# Designing a minibinder for a Moumouvirus FNIp repeat protein

A tryptophan sits in a loop of this target, surrounded by tyrosines, arginines and a second tryptophan. The target is an FNIp repeat-containing protein, or possibly one domain of it, from an unclassified Moumouvirus, and the binder has 67 residues. All structures and binding effects described here are predicted rather than measured.

Target sequence: MYDYNKIKNLPYYSRFKYIKYEACDANIPNNITHLEFGWYFNQPIEGCIPDSVTHLTFGSYFNKPIKGCIFNSVIHLTFGWCFNRPIEGCIPNSVTHLRFGYRFNKPIKECIPNSIIHLTLEENFYEENEKYINPNIIIKTY

Starting binder: GFIKEAKELYGEIKSAPKNLLKIAIPWAYELLDDVKDFKAKHPNSPEAAELIAEVEAQIPKMEKEAQ

Predicted complex (target, then binder):
Amino acid sequence: MYDYNKIKNLPYYSRFKYIKYEACDANIPNNITHLEFGWYFNQPIEGCIPDSVTHLTFGSYFNKPIKGCIFNSVIHLTFGWCFNRPIEGCIPNSVTHLRFGYRFNKPIKECIPNSIIHLTLEENFYEENEKYINPNIIIKTY
Amino acid sequence: GFIKEAKELYGEIKSAPKNLLKIAIPWAYELLDDVKDFKAKHPNSPEAAELIAEVEAQIPKMEKEAQ
Repeated sequence: MYDYNKIKNLPYYSRFKYIKYEACDANIPNNITHLEFGWYFNQPIEGCIPDSVTHLTFGSYFNKPIKGCIFNSVIHLTFGWCFNRPIEGCIPNSVTHLRFGYRFNKPIKECIPNSIIHLTLEENFYEENEKYINPNIIIKTY
Repeated sequence: GFIKEAKELYGEIKSAPKNLLKIAIPWAYELLDDVKDFKAKHPNSPEAAELIAEVEAQIPKMEKEAQ
């Protein structure tokens, strides 16, 4: 996997298969596969995430609406500490690995796709919502 | 667990450059509230008490630097 800043000016940039980018704002380069927003990032993200992204990580402070923002290219989805927005219809059926942060306490009934294999979330929230979570999902709590 | 994650987040806040203190300071207060909430649910956690004390000591230093 290659860091975007090390390869962005190479003539064969388009041939790299796995490109990591650490975002400080909503201006995301093309062909990024592993997108990580910085810890302080908290801007609207409508239309900013490329459909090449397979691994999406929001930073600790992010808490903006996500409806319609996450494409079905995404396999691994990680929310940060502060994220606490409604998620109904927001998580694509491509996602297999999902993580919620400490402050997340929104309804999850019918919000967790059947594609999820691994789910990480806060222990008390899990206990309160276990009935809405497919028992075959591998759970990690914190 | 929680303490490990909270310490990592605190490290990000503590290392914030001067131009990000307007974001980092409110975030430090929010983290403090969350660690206090955790301590209320786990009253015998010396790690939570230590982190609370450290964050409380750091916030005035950050506020002074931001002036």

Below, residues numbered up to 37 belong to the binder, and those from 39 onward belong to the target. Each variant is compared with the baseline, the best design up to that point.

## 1. A16→L

Q: Is A16→L predicted to strengthen the binder's hold on the target?

A: No, predicted binding gets weaker. In the binder's loop, alanine touches W39. Leucine also reaches Y40, but L20 loses that ring, so the larger side chain may displace its neighbour.

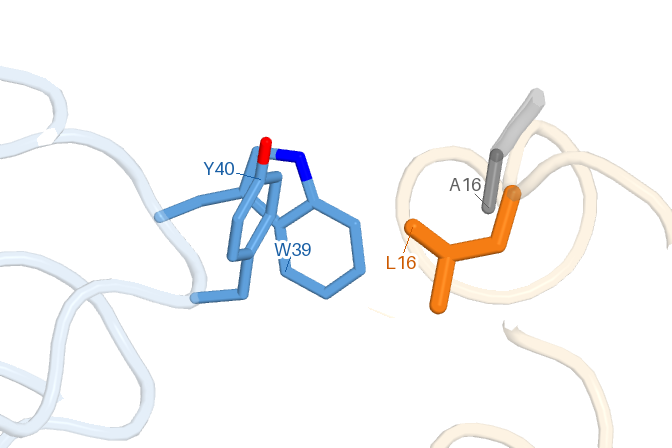
A16→L beside W39 and Y40, with the old side chain gray, the new one orange and target residues blue. Only one of the repeated predictions is pictured each time, with dashes for its possible hydrogen bonds; the text counts only contacts that most of the models share.

## 2. I23→L and D37→E

Q: Which better describes the I23→L, D37→E variant: a stronger predicted binder than the baseline, or a weaker one?

A: Neither; it is predicted to bind about equally. In helix 2, leucine keeps isoleucine's contact with Y40 but lets go of Y61, while glutamate preserves aspartate's hydrogen bond to Y102. The baseline stays.

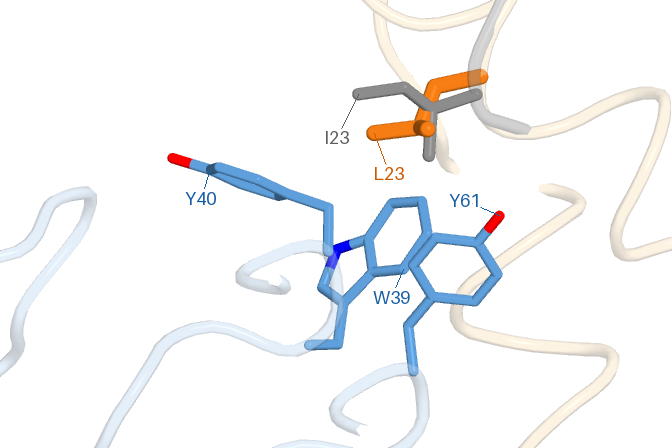
I23→L with the target's W39, Y40 and Y61.

## 3. L9→V

Q: Is the modelled interaction likely to be reinforced by L9→V?

A: Yes, greatly, and V9 enters the baseline. Both side chains rest against W81 from helix 1, but with valine, hydrogen bonds appear from W27 to S60 and from E30 to Y61. The shorter side chain may let the binder settle more snugly.

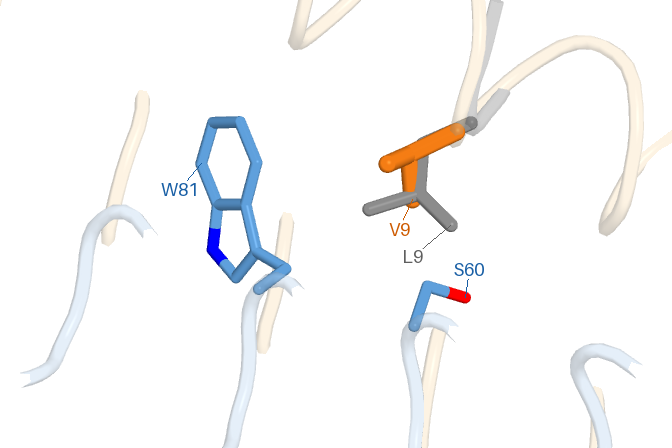
L9→V with the target's S60 and W81.

## 4. F2→V and D34→E

Q: Could you say whether F2→V with D34→E is favourable for predicted binding?

A: No, it is unfavourable. At the start of helix 1, valine keeps Y102 and gains Y142 but gives up W81. In helix 2, E34 retains the W81 hydrogen bond and R103 salt bridge but leaves Y102. Either loss could matter.

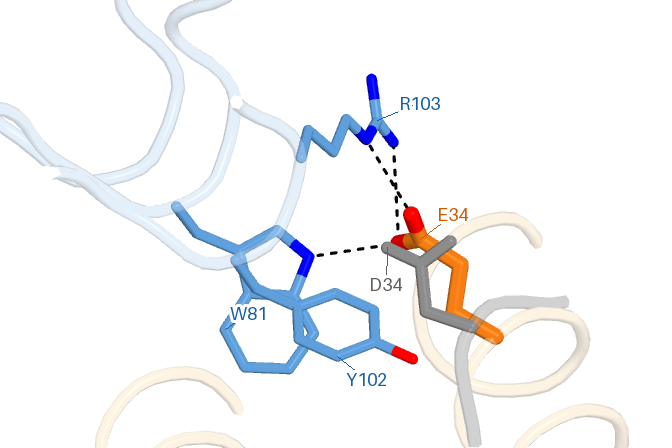
D34→E with the target's W81, Y102 and R103.

## 5. E5→Y and L31→E

Q: Do E5→Y and L31→E leave predicted binding better or worse than the baseline?

A: Far worse. Tyrosine in helix 1 bonds to the W81 backbone but forfeits the salt bridge to R99. In helix 2, glutamate hardly reaches W81, where leucine offered a hydrophobic surface. Both the charge pairing and the ring cover may be missed.

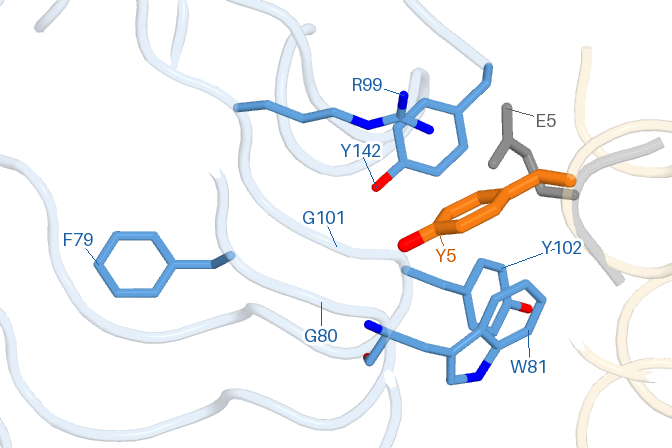
E5→Y with target residues including W81, R99, G101 and Y142.

## 6. D34→F

Q: Does D34→F strengthen the binder's predicted grip?

A: No, it weakens it greatly. Phenylalanine touches W81, Y102 and R103 but cannot make aspartate's hydrogen bond to W81 or salt bridge to R103. W27 and E30 lose hydrogen bonds too. This spot appears to need polar partnering more than bulk.

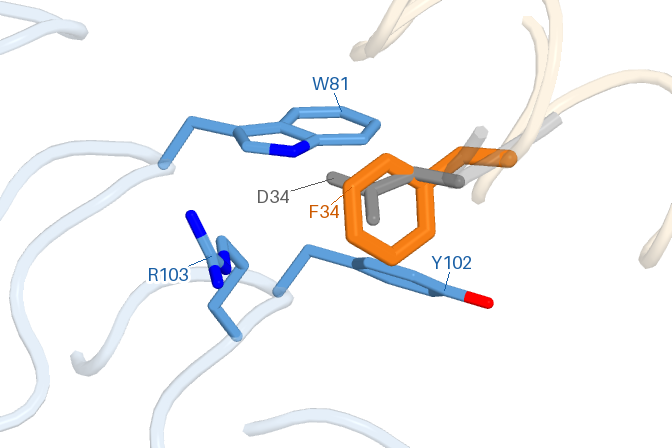
D34→F with the target's W81, Y102 and R103.

## 7. A16→W and I23→V

Q: Is the A16→W, I23→V variant a stronger or a weaker predicted binder than the baseline?

A: A much weaker one. Tryptophan extends to Y40, while valine loses it and keeps only Y61. W27 parts from W39 and S60. Crowding at position 16 would fit variant 1, although valine may share the blame.

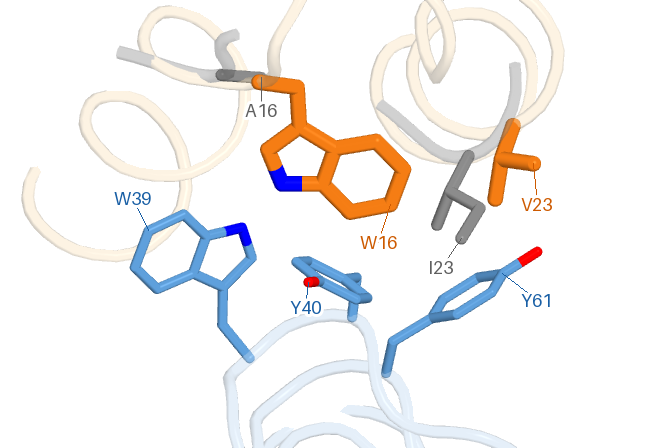
A16→W and I23→V with the target's W39, Y40 and Y61.

## 8. P26→N and W27→L

Q: Are P26→N and W27→L likely to reinforce the modelled interaction?

A: Yes, and both join the baseline. In helix 2, proline only grazes Y61, whereas asparagine lies against it and forms a hydrogen bond, as E30 loses its own. Leucine keeps W39 and Y61 but surrenders tryptophan's contacts with S60, W81 and C82, and I23 gains W39. Fit may count for more than size, though neither replacement is tested alone.

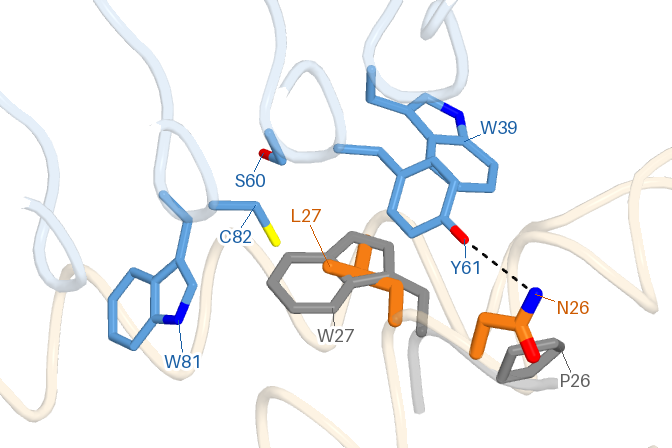
W27→L and P26→N with the target's W39, S60, Y61, W81 and C82.

## 9. G1→L and L27→M

Q: Would you call G1→L with L27→M a favourable change for predicted binding?

A: No, an unfavourable one. At the binder's tip, leucine reaches K140 and Y142, where glycine scarcely touches the target. Methionine adds S60, but N26 no longer nestles against Y61. That loss may outweigh the gains.

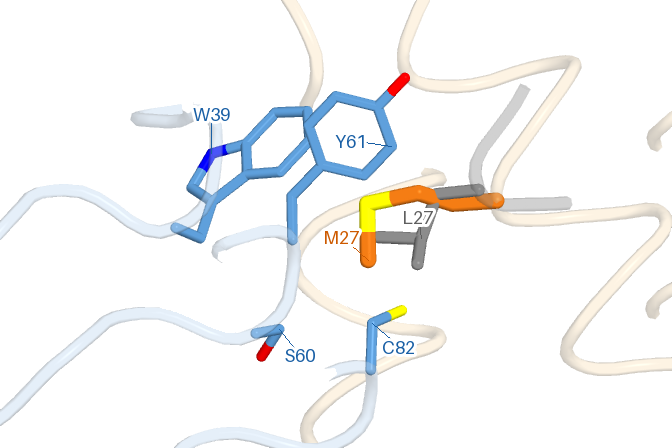
L27→M with the target's W39, S60, Y61 and C82.

## 10. G1→V and F2→Y

Q: With G1→V and F2→Y, is the binder expected to bind better or worse?

A: Far worse. Valine meets Y142 more fully than glycine, and tyrosine keeps phenylalanine's contacts with W81 and Y102. These contacts do not explain the drop.

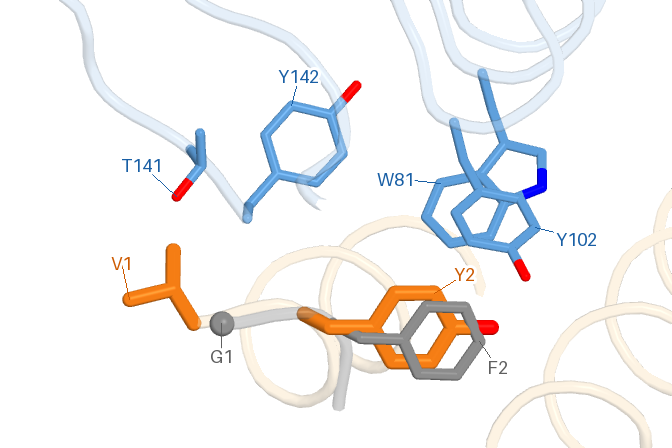
F2→Y and G1→V with the target's W81, Y102, T141 and Y142.

## 11. V9→D and E12→R

Q: Do V9→D and E12→R strengthen predicted binding?

A: No, it gets far weaker, and the binder cannot be placed reliably. In the baseline, V9 touches W81, while E12, also in helix 1, touches W39 and bonds to S60. Putting a charge beside W81 and reversing another could both be costly, but the new contacts are unknown.

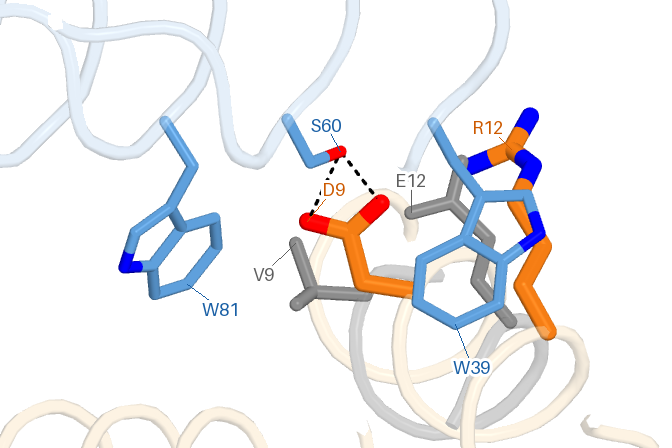
E12→R and V9→D with the target's W39, S60 and W81.

## 12. E12→R and L20→F

Q: Which fits the E12→R, L20→F variant: stronger predicted binding, or weaker?

A: Much weaker. Arginine stays by W39 and gains a backbone hydrogen bond with Y40, but loses the bond to S60. In the loop, phenylalanine keeps Y40 and drops W39, as do A16 and I23 with that tryptophan. The larger side chains may unsettle the fit around it.

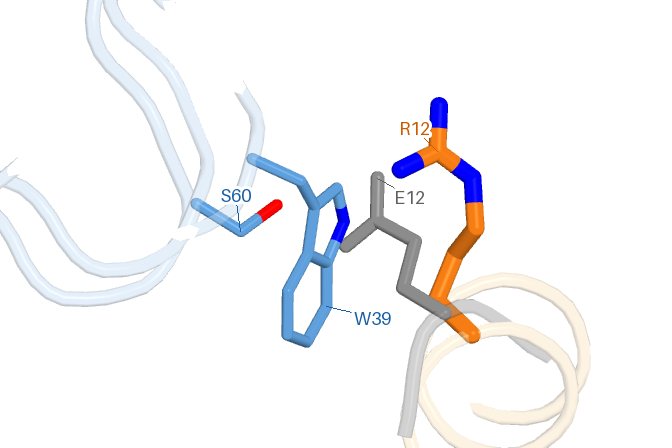
E12→R with the target's W39 and S60.

## 13. E12→W and L27→M

Q: Is the modelled interaction likely to be reinforced by E12→W and L27→M?

A: No, it is likely to be badly undermined. Tryptophan touches W39 without glutamate's hydrogen bond to S60. Methionine keeps Y61 but trades W39 for S60 and C82. Hydrophobic bulk seems a poor substitute for the original contacts.

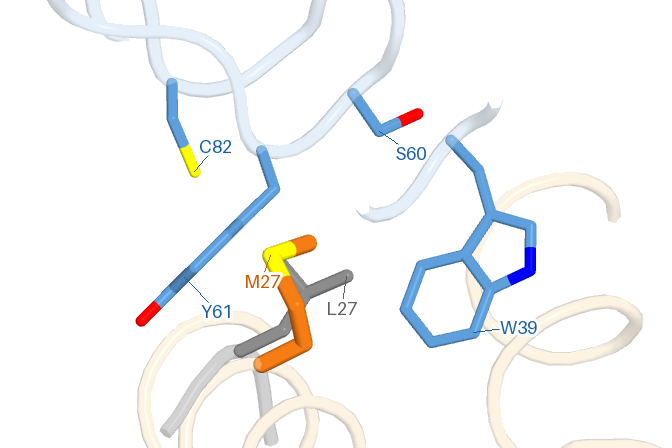
L27→M with the target's W39, S60, Y61 and C82.

## 14. E12→G and N26→K

Q: May I ask whether E12→G with N26→K favours predicted binding?

A: No, it is unfavourable. Glycine makes a backbone hydrogen bond with Y40 but abandons W39 and S60. Lysine finds no lasting partner, where asparagine held Y61. Losing both side-chain hydrogen bonds is a plausible cause.

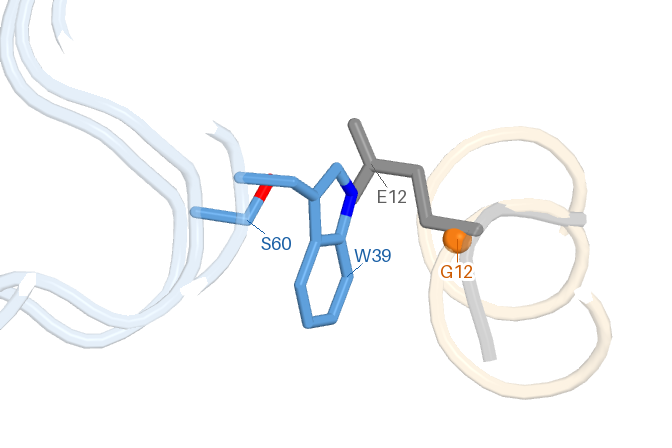
E12→G with the target's W39 and S60.

## 15. A24→L and L27→P

Q: Do A24→L and L27→P make predicted binding better or worse?

A: Far worse. L24 reaches W39 and Y61, where alanine just brushes W39, but P27 keeps only Y61. I23 loses both rings and N26 its hydrogen bond. Proline lacks a backbone amide hydrogen and may distort helix 2, or L24 may crowd it.

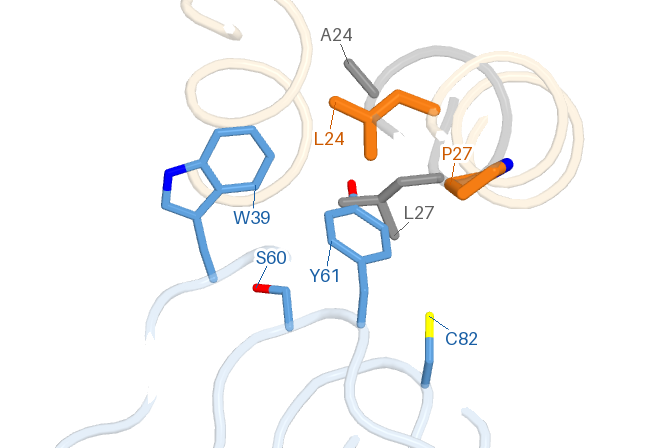
L27→P and A24→L with the target's W39, S60, Y61 and C82.

## 16. G1→S

Q: Is G1→S expected to tighten the binder's hold?

A: No, predicted binding stays roughly where it was. Serine, like glycine, only skims Y142, so its hydroxyl apparently adds little. The baseline keeps glycine.

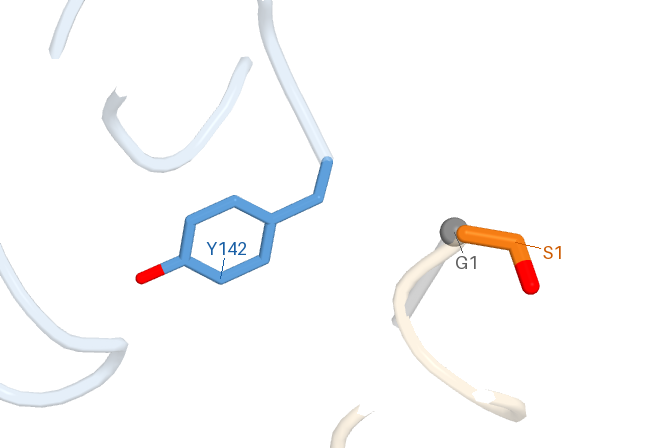
G1→S with the target's Y142.

## 17. F2→M and E30→I

Q: Is the F2→M, E30→I variant modelled as a stronger binder than the baseline, or a weaker one?

A: A stronger one, and it becomes the baseline. Methionine preserves the contacts with W81 and Y102. In helix 2, isoleucine gives up the salt bridge and backbone hydrogen bond with R103, but stays against it and adds C82. Nonpolar contact may suit this spot while D34 still pairs with the arginine, though M2 could also supply the gain.

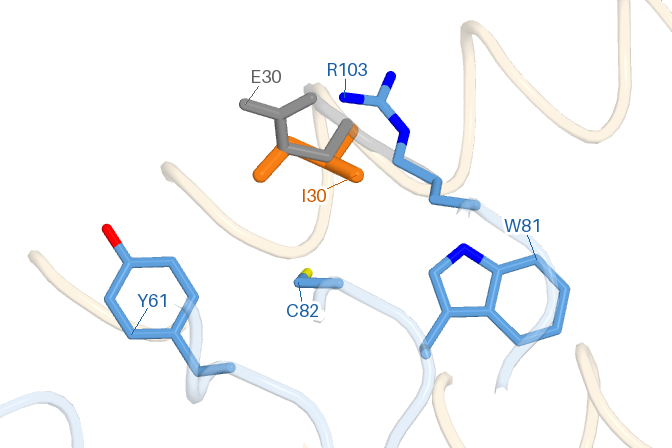
E30→I with the target's Y61, W81, C82 and R103.

## 18. V9→I and L27→K

Q: Are V9→I and L27→K likely to reinforce the predicted interaction?

A: No, they likely undermine it severely. Isoleucine keeps W81 but loses valine's contact with S60, and D34 sits less closely against W81. Lysine retains W39 and Y61 and bonds to S60. Partly burying its charge, or enlarging position 9, may cost more than that bond returns.

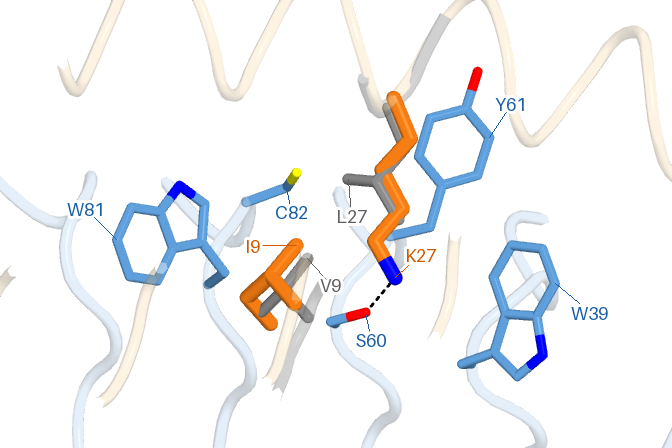
L27→K and V9→I with the target's W39, S60, Y61, W81 and C82.

## 19. L20→N

Q: Could you tell me whether L20→N is favourable for predicted binding?

A: It is about neutral, and leucine stays. Asparagine touches W39 and Y40 just as leucine does, suggesting that this loop position tolerates a polar side chain of similar size.

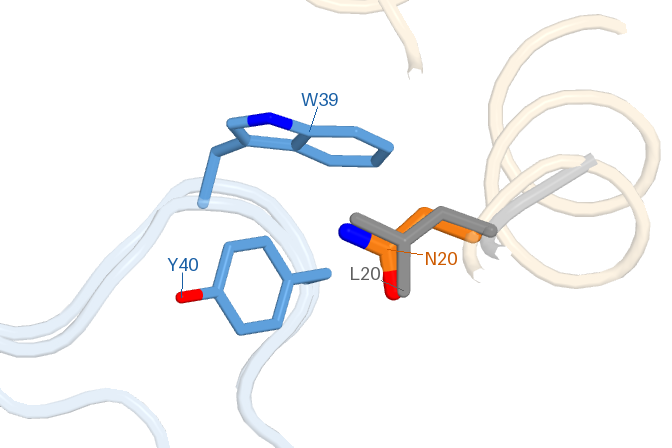
L20→N with the target's W39 and Y40.

## What the target wants

The best design is variant 17, carrying F2→M, L9→V, P26→N, W27→L and E30→I. It is predicted to bind far better than the start, with a confidently modelled interface.

Final binder: GMIKEAKEVYGEIKSAPKNLLKIAINLAYILLDDVKDFKAKHPNSPEAAELIAEVEAQIPKMEKEAQ

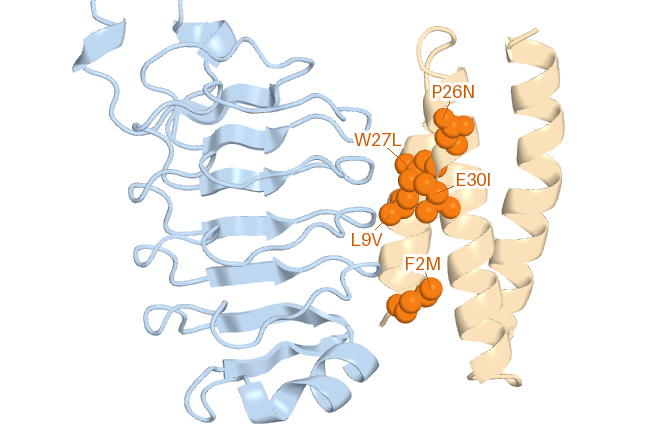
The final complex, with the target pale blue, the binder pale orange and side chains that differ from the start as orange spheres.

The predictions favor modest nonpolar side chains against the target's rings. M2, A6, V9 and L31 surround W81, and valine in place of leucine at position 9 is the clearest single gain. A16, L20, I23 and L27 cover the patch formed by W39, Y40 and Y61, while I30 meets C82 and R103.

They also favor keeping the polar partners: E5 for R99, E12 for S60, N26 for Y61, and D34 for W81 and R103. Only D34 is probed alone, so the others are less certain.

The models argue against bulk at position 16 or an aromatic ring at 34. From paired replacements, they also caution against large residues at 1, charge at 9, 27 or 31, and proline at 27. Touching more of the target does not reliably improve predicted binding.